The starting design is a nanobody that sits against a largely helical surface of a DUF721 domain-containing protein from Actinomycetota.

Target sequence: MNDDPIDLDTTMSHLLRRLKMDAPRDVASVFAAWDDVVGGDMARHIQPVRLDENVLYVEATDAAWATQFRFLESDVRRRLSDQTGTNIAHIQVRQKGR

Starting nanobody: QVQLQESGGGLVQAGGSLRLSCAASGSNFSILLAGWYRQAPGKQRELVAAIDDSESTSYANSVKGRFTISRDNAANTVYLQMNSLKPEDTAVYYCNVFTVRGPGAIKAYWGQGTQVTVSS

In silico complex, binder last:
């Protein structure tokens, strides 16, 4: 930590950014609801990895599942938000690994 | 529950055409997304075409311009029109649908597969 009071603006900036992060309870409820929303088949191939600034990041096991999920994104996001009460603005999918 | 019945596969000469059908039966469901996959022996299963409930489509590069996916919501049926068939299109073709019943979970269903064989 810088001991000088003039660094307060930088510290406040970091704190404000942290306050915009989703609460741990919201993250836990979204992850717990995933299987119920997407169903067993999709859950085996697409899993959430983090929720950050209202964006849910998920990984798909292959390119085909990632492509199909992009068609389903708005429906999954809406159902997940409704079931958990958590605001999810967007779900970003990527293929796991490379 | 939803059941899928695939039809339309078979043996065809190169350059020919086939039309695959996938009829979904059941009560109180709607199809959010439907697609066709194929798997040739010794190869990984690949997505060939997909269509959503707004009739937006996607195709594998190897079939663009030759294959057309479509849907008939009144009949809960999905079609794959396959034109200008090539021997490399030989595979088992699988229908896949994602359904919903009101606010319930999204559920996926798979057809049993239908063989398409293209002879040279």
């Amino acid at each position: 930590m810088n001991d000088d009071p003039i660094d307060l603006d930088t510290t406040m900036s970091h704190l404000l950014r942290r306050l915009k992060m989703d609460a741990p309870r919201d993250v836990a409820s979204v992850f717990a609801a995933w299987d119920d929303v997407v169903g067993g088949d999709m859950a085996r191939h697409i899993q959430p990895v983090r929720l950050d600034e209202n964006v849910l990041y998920v990984e798909a096991t292959d390119a085909a599942w990632a492509t199909q999920f992009r068609f389903l994104e708005s429906d999954v996001r809406r159902r997940l938000s409704d079931q958990t009460g958590t605001n999810i603005a967007h779900i970003q999918v990527r293929q796991k690994g490379r | 529950q939803v059941q899928l019945q695939e039809s339309g596969g078979g043996l065809v000469q190169a350059g020919g055409s086939l039309r695959l059908s996938c009829a979904a039966s059941g009560s109180n469901f709607s199809i959010l997304l439907a697609g066709w996959y194929r798997q040739a022996p010794g190869k990984q299963r690949e997505l060939v075409a997909a269509i959503d409930d707004s009739e937006s489509t996607s195709y594998a590069n190897s079939v663009k311009g030759r294959f057309t996916i479509s849907r008939d919501n009144a009949a809960n049926t999905v079609y794959l029109q396959m034109n200008s068939l090539k021997p490399e299109d030989t595979a088992v073709y699988y229908c896949n649908v994602f359904t919903v019943r009101g606010p319930g979970a999204i559920k996926a269903y798979w057809g049993q597969g239908t063989q398409v064989t293209v002879s040279s």

Residues are numbered sequentially along each chain, without an antibody numbering scheme. Every structure and binding verdict here comes from computation, not experiment.

The nanobody's CDR1, CDR2 and framework residues Tyr37 and Leu47 cover the target's helical stretch from Ala64 to Asp75. CDR3 reaches across to the target's Val37, Val38, Asp41 and Met42, and its tip meets Arg79. Each variant is compared with the parent, the best design up to that point.

In CDR3, Ile106 rests against the target's Val38 and makes a backbone-to-backbone hydrogen bond with Val37. What does I106T do?

Prediction: The variant binds far worse, and no reliable pose emerges. Threonine keeps the branched shape but is shorter and more polar, so it probably fits this hydrophobic spot poorly.

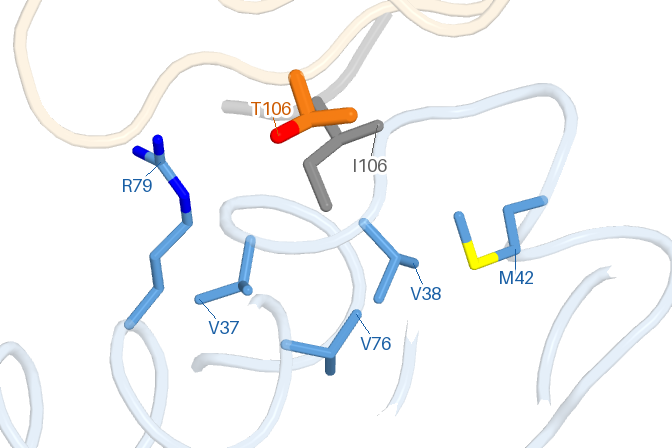
Close-up of I106T near the target's Val37, Val38 and Met42, with the old side chain gray, the new one orange and target residues blue. In every panel, a dashed line is a polar contact in that particular model; the discussion ignores those that don't recur across predictions.

How does I106F fare, putting an aromatic ring on the same residue beside the target's Val37 and Val38?

Prediction: It too is a far poorer predicted binder, with no dependable placement. Hydrophobicity alone seems insufficient, and the site probably needs isoleucine's size and shape as well.

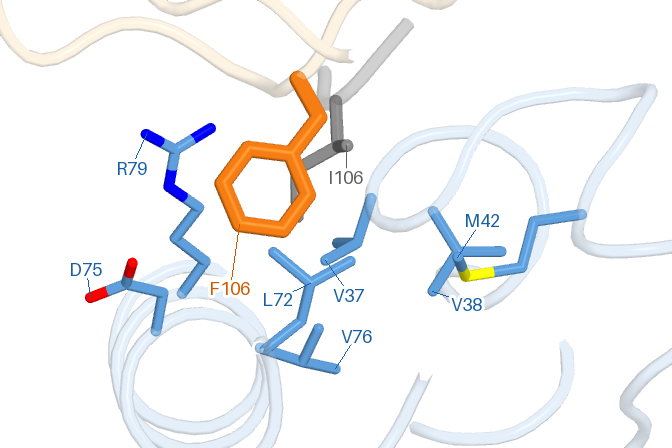
Close-up of I106F among the target's Val37, Val38, Met42, Leu72 and Val76.

Asp52 in CDR2 lies against the target's Phe71. What happens when D52F offers that ring an aromatic partner?

Prediction: Binding is much worse, and the complex cannot be modelled with confidence. Aromatic rings can stack well, but this position may lack room for one, or the aspartate may help shape CDR2.

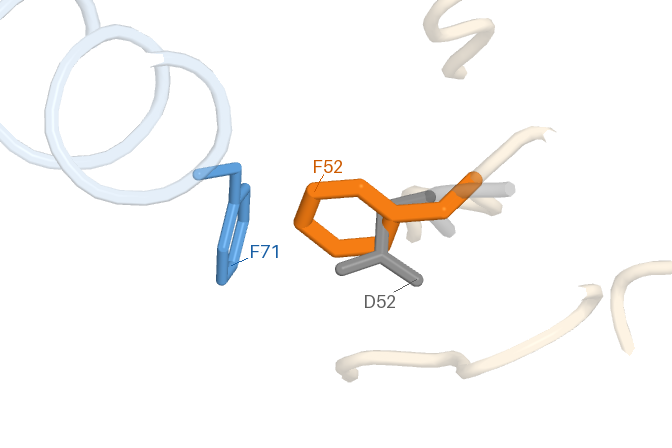
Close-up of D52F beside the target's Phe71.

At the CDR3 tip, the backbone of Gly102 hydrogen-bonds to the target's Arg79. What follows from G102T?

Prediction: This variant is expected to bind far worse, and its pose is uncertain. Glycine allows backbone angles that other residues resist, and the turn may need them to face Arg79.

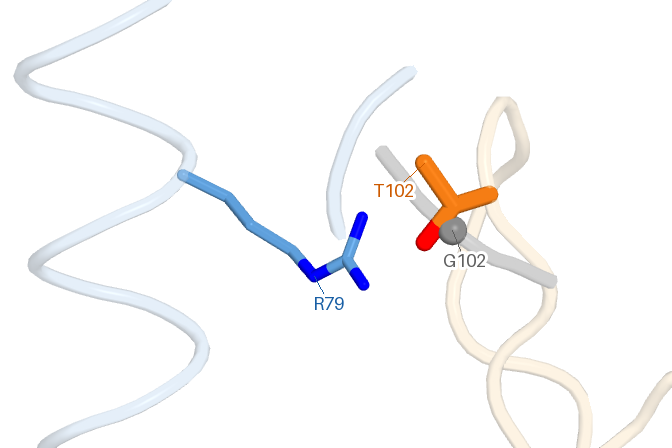
Close-up of G102T with the target's Arg79.

Ser56 in CDR2 only grazes the target's Phe71. Does S56N, which trades a hydroxyl for an amide, matter?

Prediction: The variant is a better predicted binder and becomes the parent. Asn56 still only grazes Phe71, while over in CDR3, Ile106 gains contact with the target's Met42. The nanobody may sit a little differently, but the local contacts do not explain the gain.

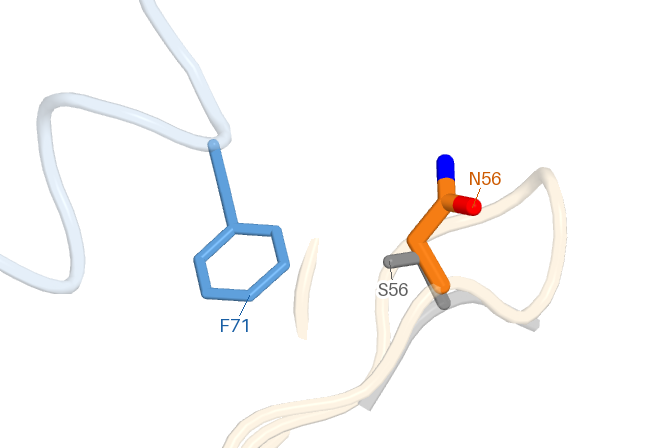
Close-up of S56N near the target's Phe71.

Leu33 in CDR1 nestles among the target's Gln68, Phe71 and Leu72. How does L33Y change things?

Prediction: The variant binds far worse than the parent, which now carries S56N, and finds no convincing pose. Leucine probably fits this space closely, leaving little room for a rigid ring and its hydroxyl.

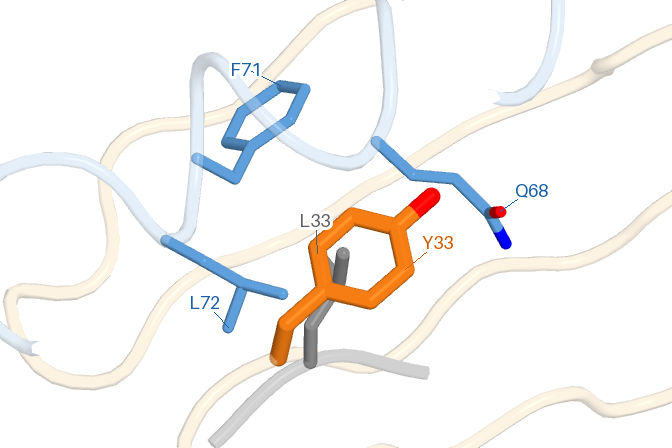
Close-up of L33Y with the target's Gln68, Phe71 and Leu72.

Phe98 in CDR3 touches the target's Met42, Trp65, Gln68 and Leu72. What comes of F98I, a change from aromatic to aliphatic?

Prediction: Modelled binding is much poorer, with no trustworthy complex. The broad ring spans residues from separate stretches of the target, and a smaller, branched side chain probably cannot bridge them.

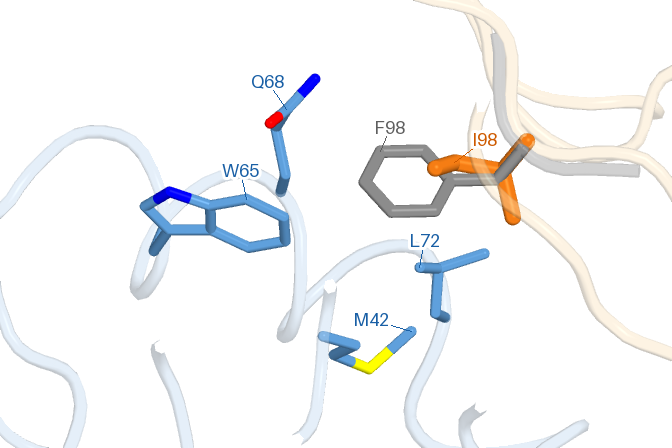
Close-up of F98I with the target's Met42, Trp65, Gln68 and Leu72.

Gly104, also at the CDR3 tip, hydrogen-bonds through its backbone to the target's Arg79. What is the effect of G104K?

Prediction: The result is a far poorer predicted binder whose position is unresolved. Lysine both restricts the turn and brings a positive charge near the arginine, and either could be responsible.

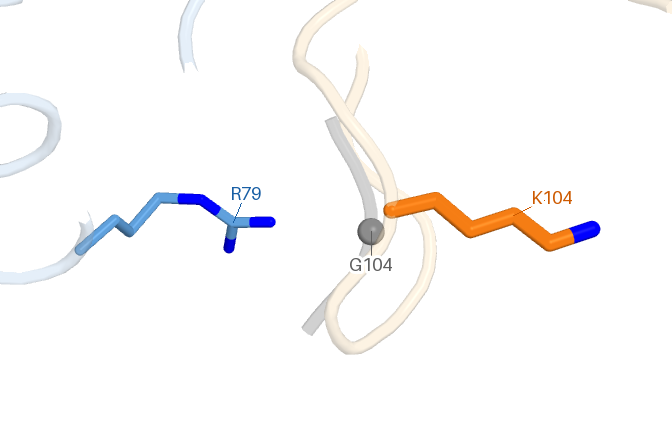
Close-up of G104K with the target's Arg79.

Next along CDR3, Ala105 brushes the target's Asp36, Val37 and Gly39. Where does A105N lead?

Prediction: It is predicted to bind much worse, without a credible pose. Such light contacts do little to explain so large a loss. Asparagine may favor a different loop shape, or hold its polar amide where it finds no partner.

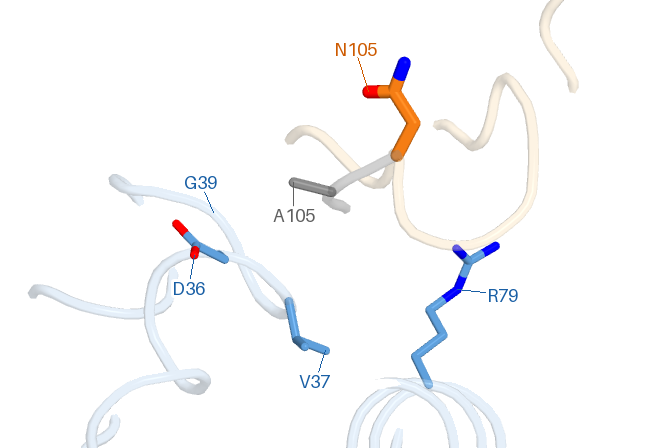
Close-up of A105N with the target's Asp36, Val37, Gly39 and Arg79.

Ser58 in CDR2 sits against the target's Phe71. What does the longer polar side chain of S58Q bring?

Prediction: The variant binds worse than the parent. Gln58 keeps the contact with Phe71, but Ile106 loses the target's Met42. The added length may nudge the nanobody out of its closer fit.

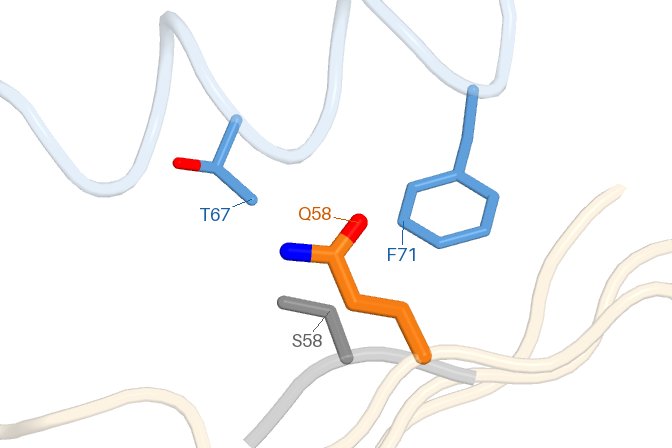
Close-up of S58Q with the target's Thr67 and Phe71.

At the base of CDR3, Asn96 hydrogen-bonds to the target's Gln68. How does the nanobody respond to N96I?

Prediction: Computed binding is far worse, and no pose is well supported. Isoleucine's side chain cannot hydrogen-bond, so it likely leaves the Gln68 amide enclosed and short of a partner.

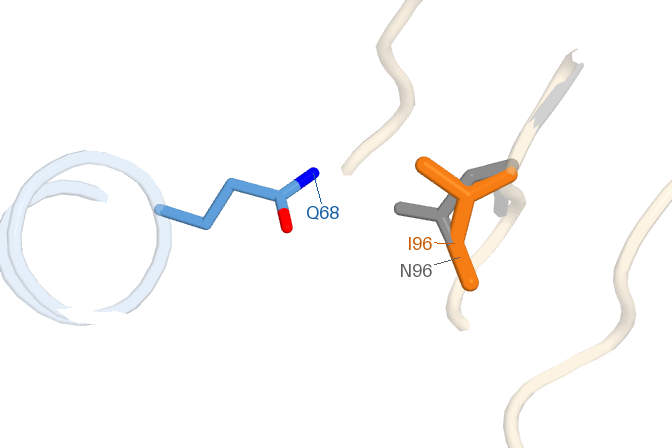
Close-up of N96I with the target's Gln68.

G102E puts a negative charge on Gly102, whose backbone bonds to the target's positive Arg79. What results?

Prediction: This is a poorer predicted binder. Glu102 makes no lasting contact with the target, and Pro103 also loses its backbone bond to Arg79. Ile106 now touches Arg79 and leaves Met42. Together with G102T, this suggests that the turn depends on glycine, and that an opposite charge does not make up for its loss.

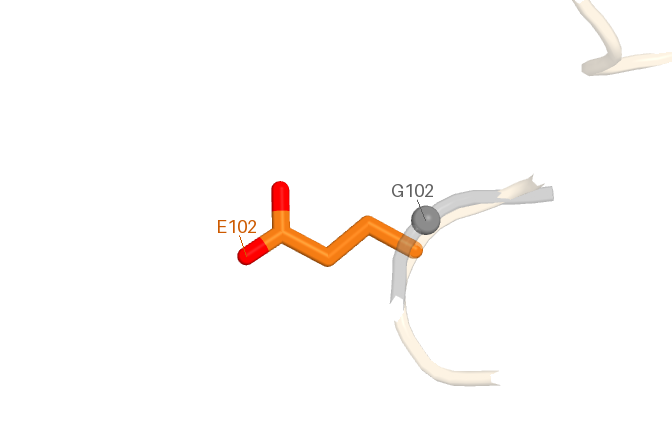
Close-up of G102E, with no target residues drawn.

What about L33P, at the CDR1 leucine that meets the target's Gln68, Phe71 and Leu72?

Prediction: The variant is expected to bind far worse and has no reliable placement. Proline has less reach and lacks a backbone NH, so it may both leave a gap and disturb the strand. With tyrosine also disfavored, leucine's particular fit appears to matter.

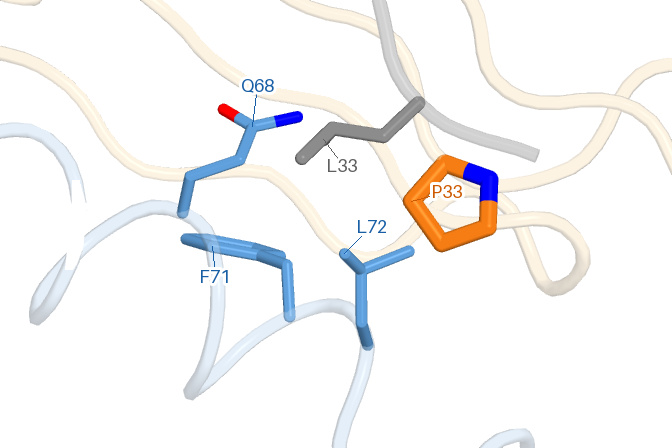
Close-up of L33P with the target's Gln68, Phe71 and Leu72.

Ala108, late in CDR3, lies against the target's Asp41. What do the added methyl groups of A108V do?

Prediction: The variant binds better and becomes the parent, carrying S56N+A108V. Val108 keeps the contact with Asp41 and also reaches the target's Trp65. It probably fills a small gap, extending the hydrophobic patch around the nanobody's Phe98.

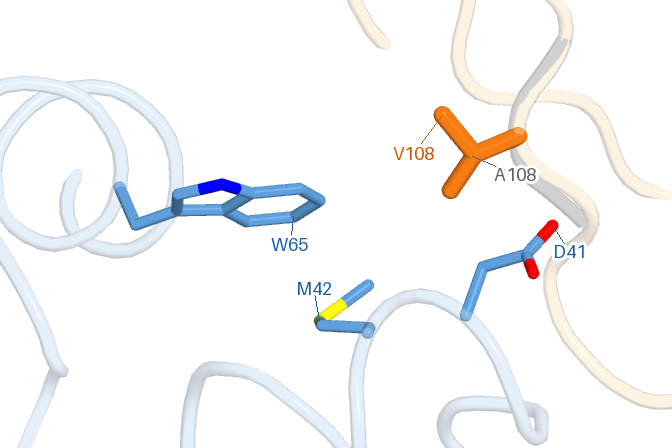
Close-up of A108V with the target's Asp41, Met42 and Trp65.

Back at Asp52, which leans on the target's Phe71, how does the large indole ring of D52W fare?

Prediction: It makes a poorer predicted binder than the parent. Trp52 touches the target's Leu72 as well as Phe71, so more contact does not ensure a better interface. As with phenylalanine, the cost may come from crowding or from losing aspartate's influence on the loop.

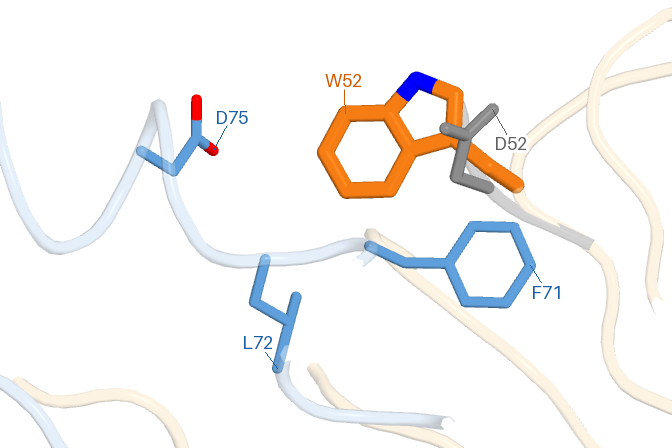
Close-up of D52W with the target's Phe71, Leu72 and Asp75.

Thr57 in CDR2 makes only glancing contact with the target's Phe71. What changes when T57V swaps its hydroxyl for a methyl?

Prediction: Computed binding is about the same, and the parent stays. Val57 is just as marginal to Phe71. The side chains are alike in shape, and the hydroxyl apparently contributes little.

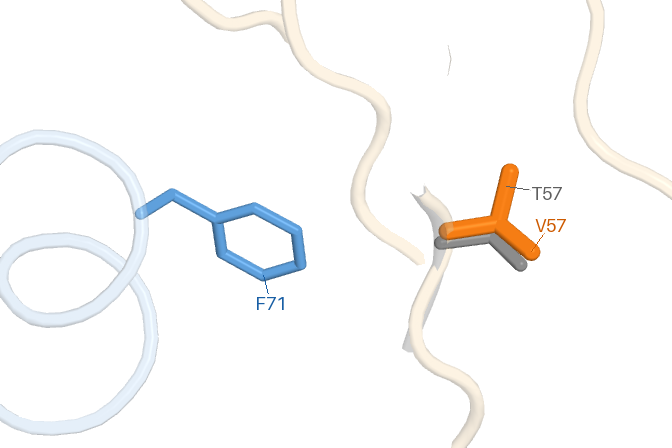
Close-up of T57V near the target's Phe71.

Ala105 skims the target's Asp36, Val37 and Gly39. What happens when A105P ties its backbone into a ring?

Prediction: The variant is a better predicted binder, and the mutation is kept. Pro105 makes the same light contacts, so the benefit probably lies in loop shape. Proline may hold CDR3 ready for Ile106 to meet the target's Val37, whereas the more accommodating asparagine may allow competing shapes.

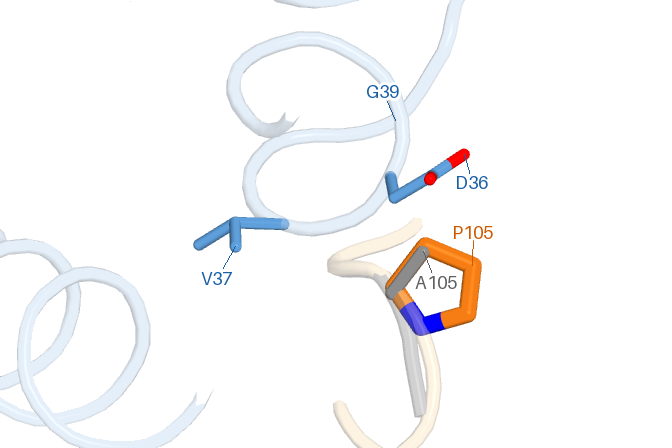
Close-up of A105P with the target's Asp36, Val37 and Gly39.

The best design overall is S56N+A105P+A108V. It is predicted to bind far better than the starting nanobody, and its interface is modelled with confidence.

Final nanobody: QVQLQESGGGLVQAGGSLRLSCAASGSNFSILLAGWYRQAPGKQRELVAAIDDSENTSYANSVKGRFTISRDNAANTVYLQMNSLKPEDTAVYYCNVFTVRGPGPIKVYWGQGTQVTVSS

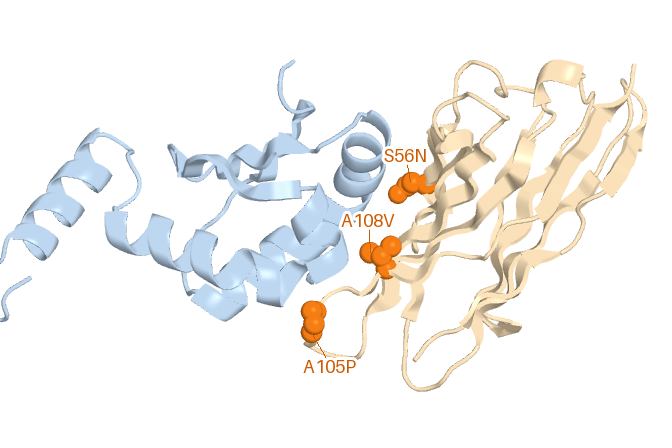
The whole final complex, with the target pale blue, the nanobody pale orange and the side chains that differ from the start as orange spheres.

What, then, does this target want from a binder? The predictions favor closely fitted hydrophobic side chains at the center: Leu33 against the target's Gln68, Phe71 and Leu72, Phe98 across Met42, Trp65 and Leu72, and Ile106 against Val38 and Met42. The target's Gln68 calls for polar partners, supplied by Asn96 and the unmutated Tyr37. Its Arg79 is held by the backbone of the CDR3 tip, where Gly102 and Gly104 are best left alone.

At the edges, the predictions favor modest changes to the nanobody: valine at 108 to reach the target's Trp65, proline at 105, probably to steady the loop, and asparagine at 56 for reasons that remain unclear. Position 57 accepts threonine or valine. They argue against aromatic rings at 52, glutamine at 58, asparagine at 105, a nonpolar replacement at 96, and resizing the hydrophobic residues at 33, 98 and 106.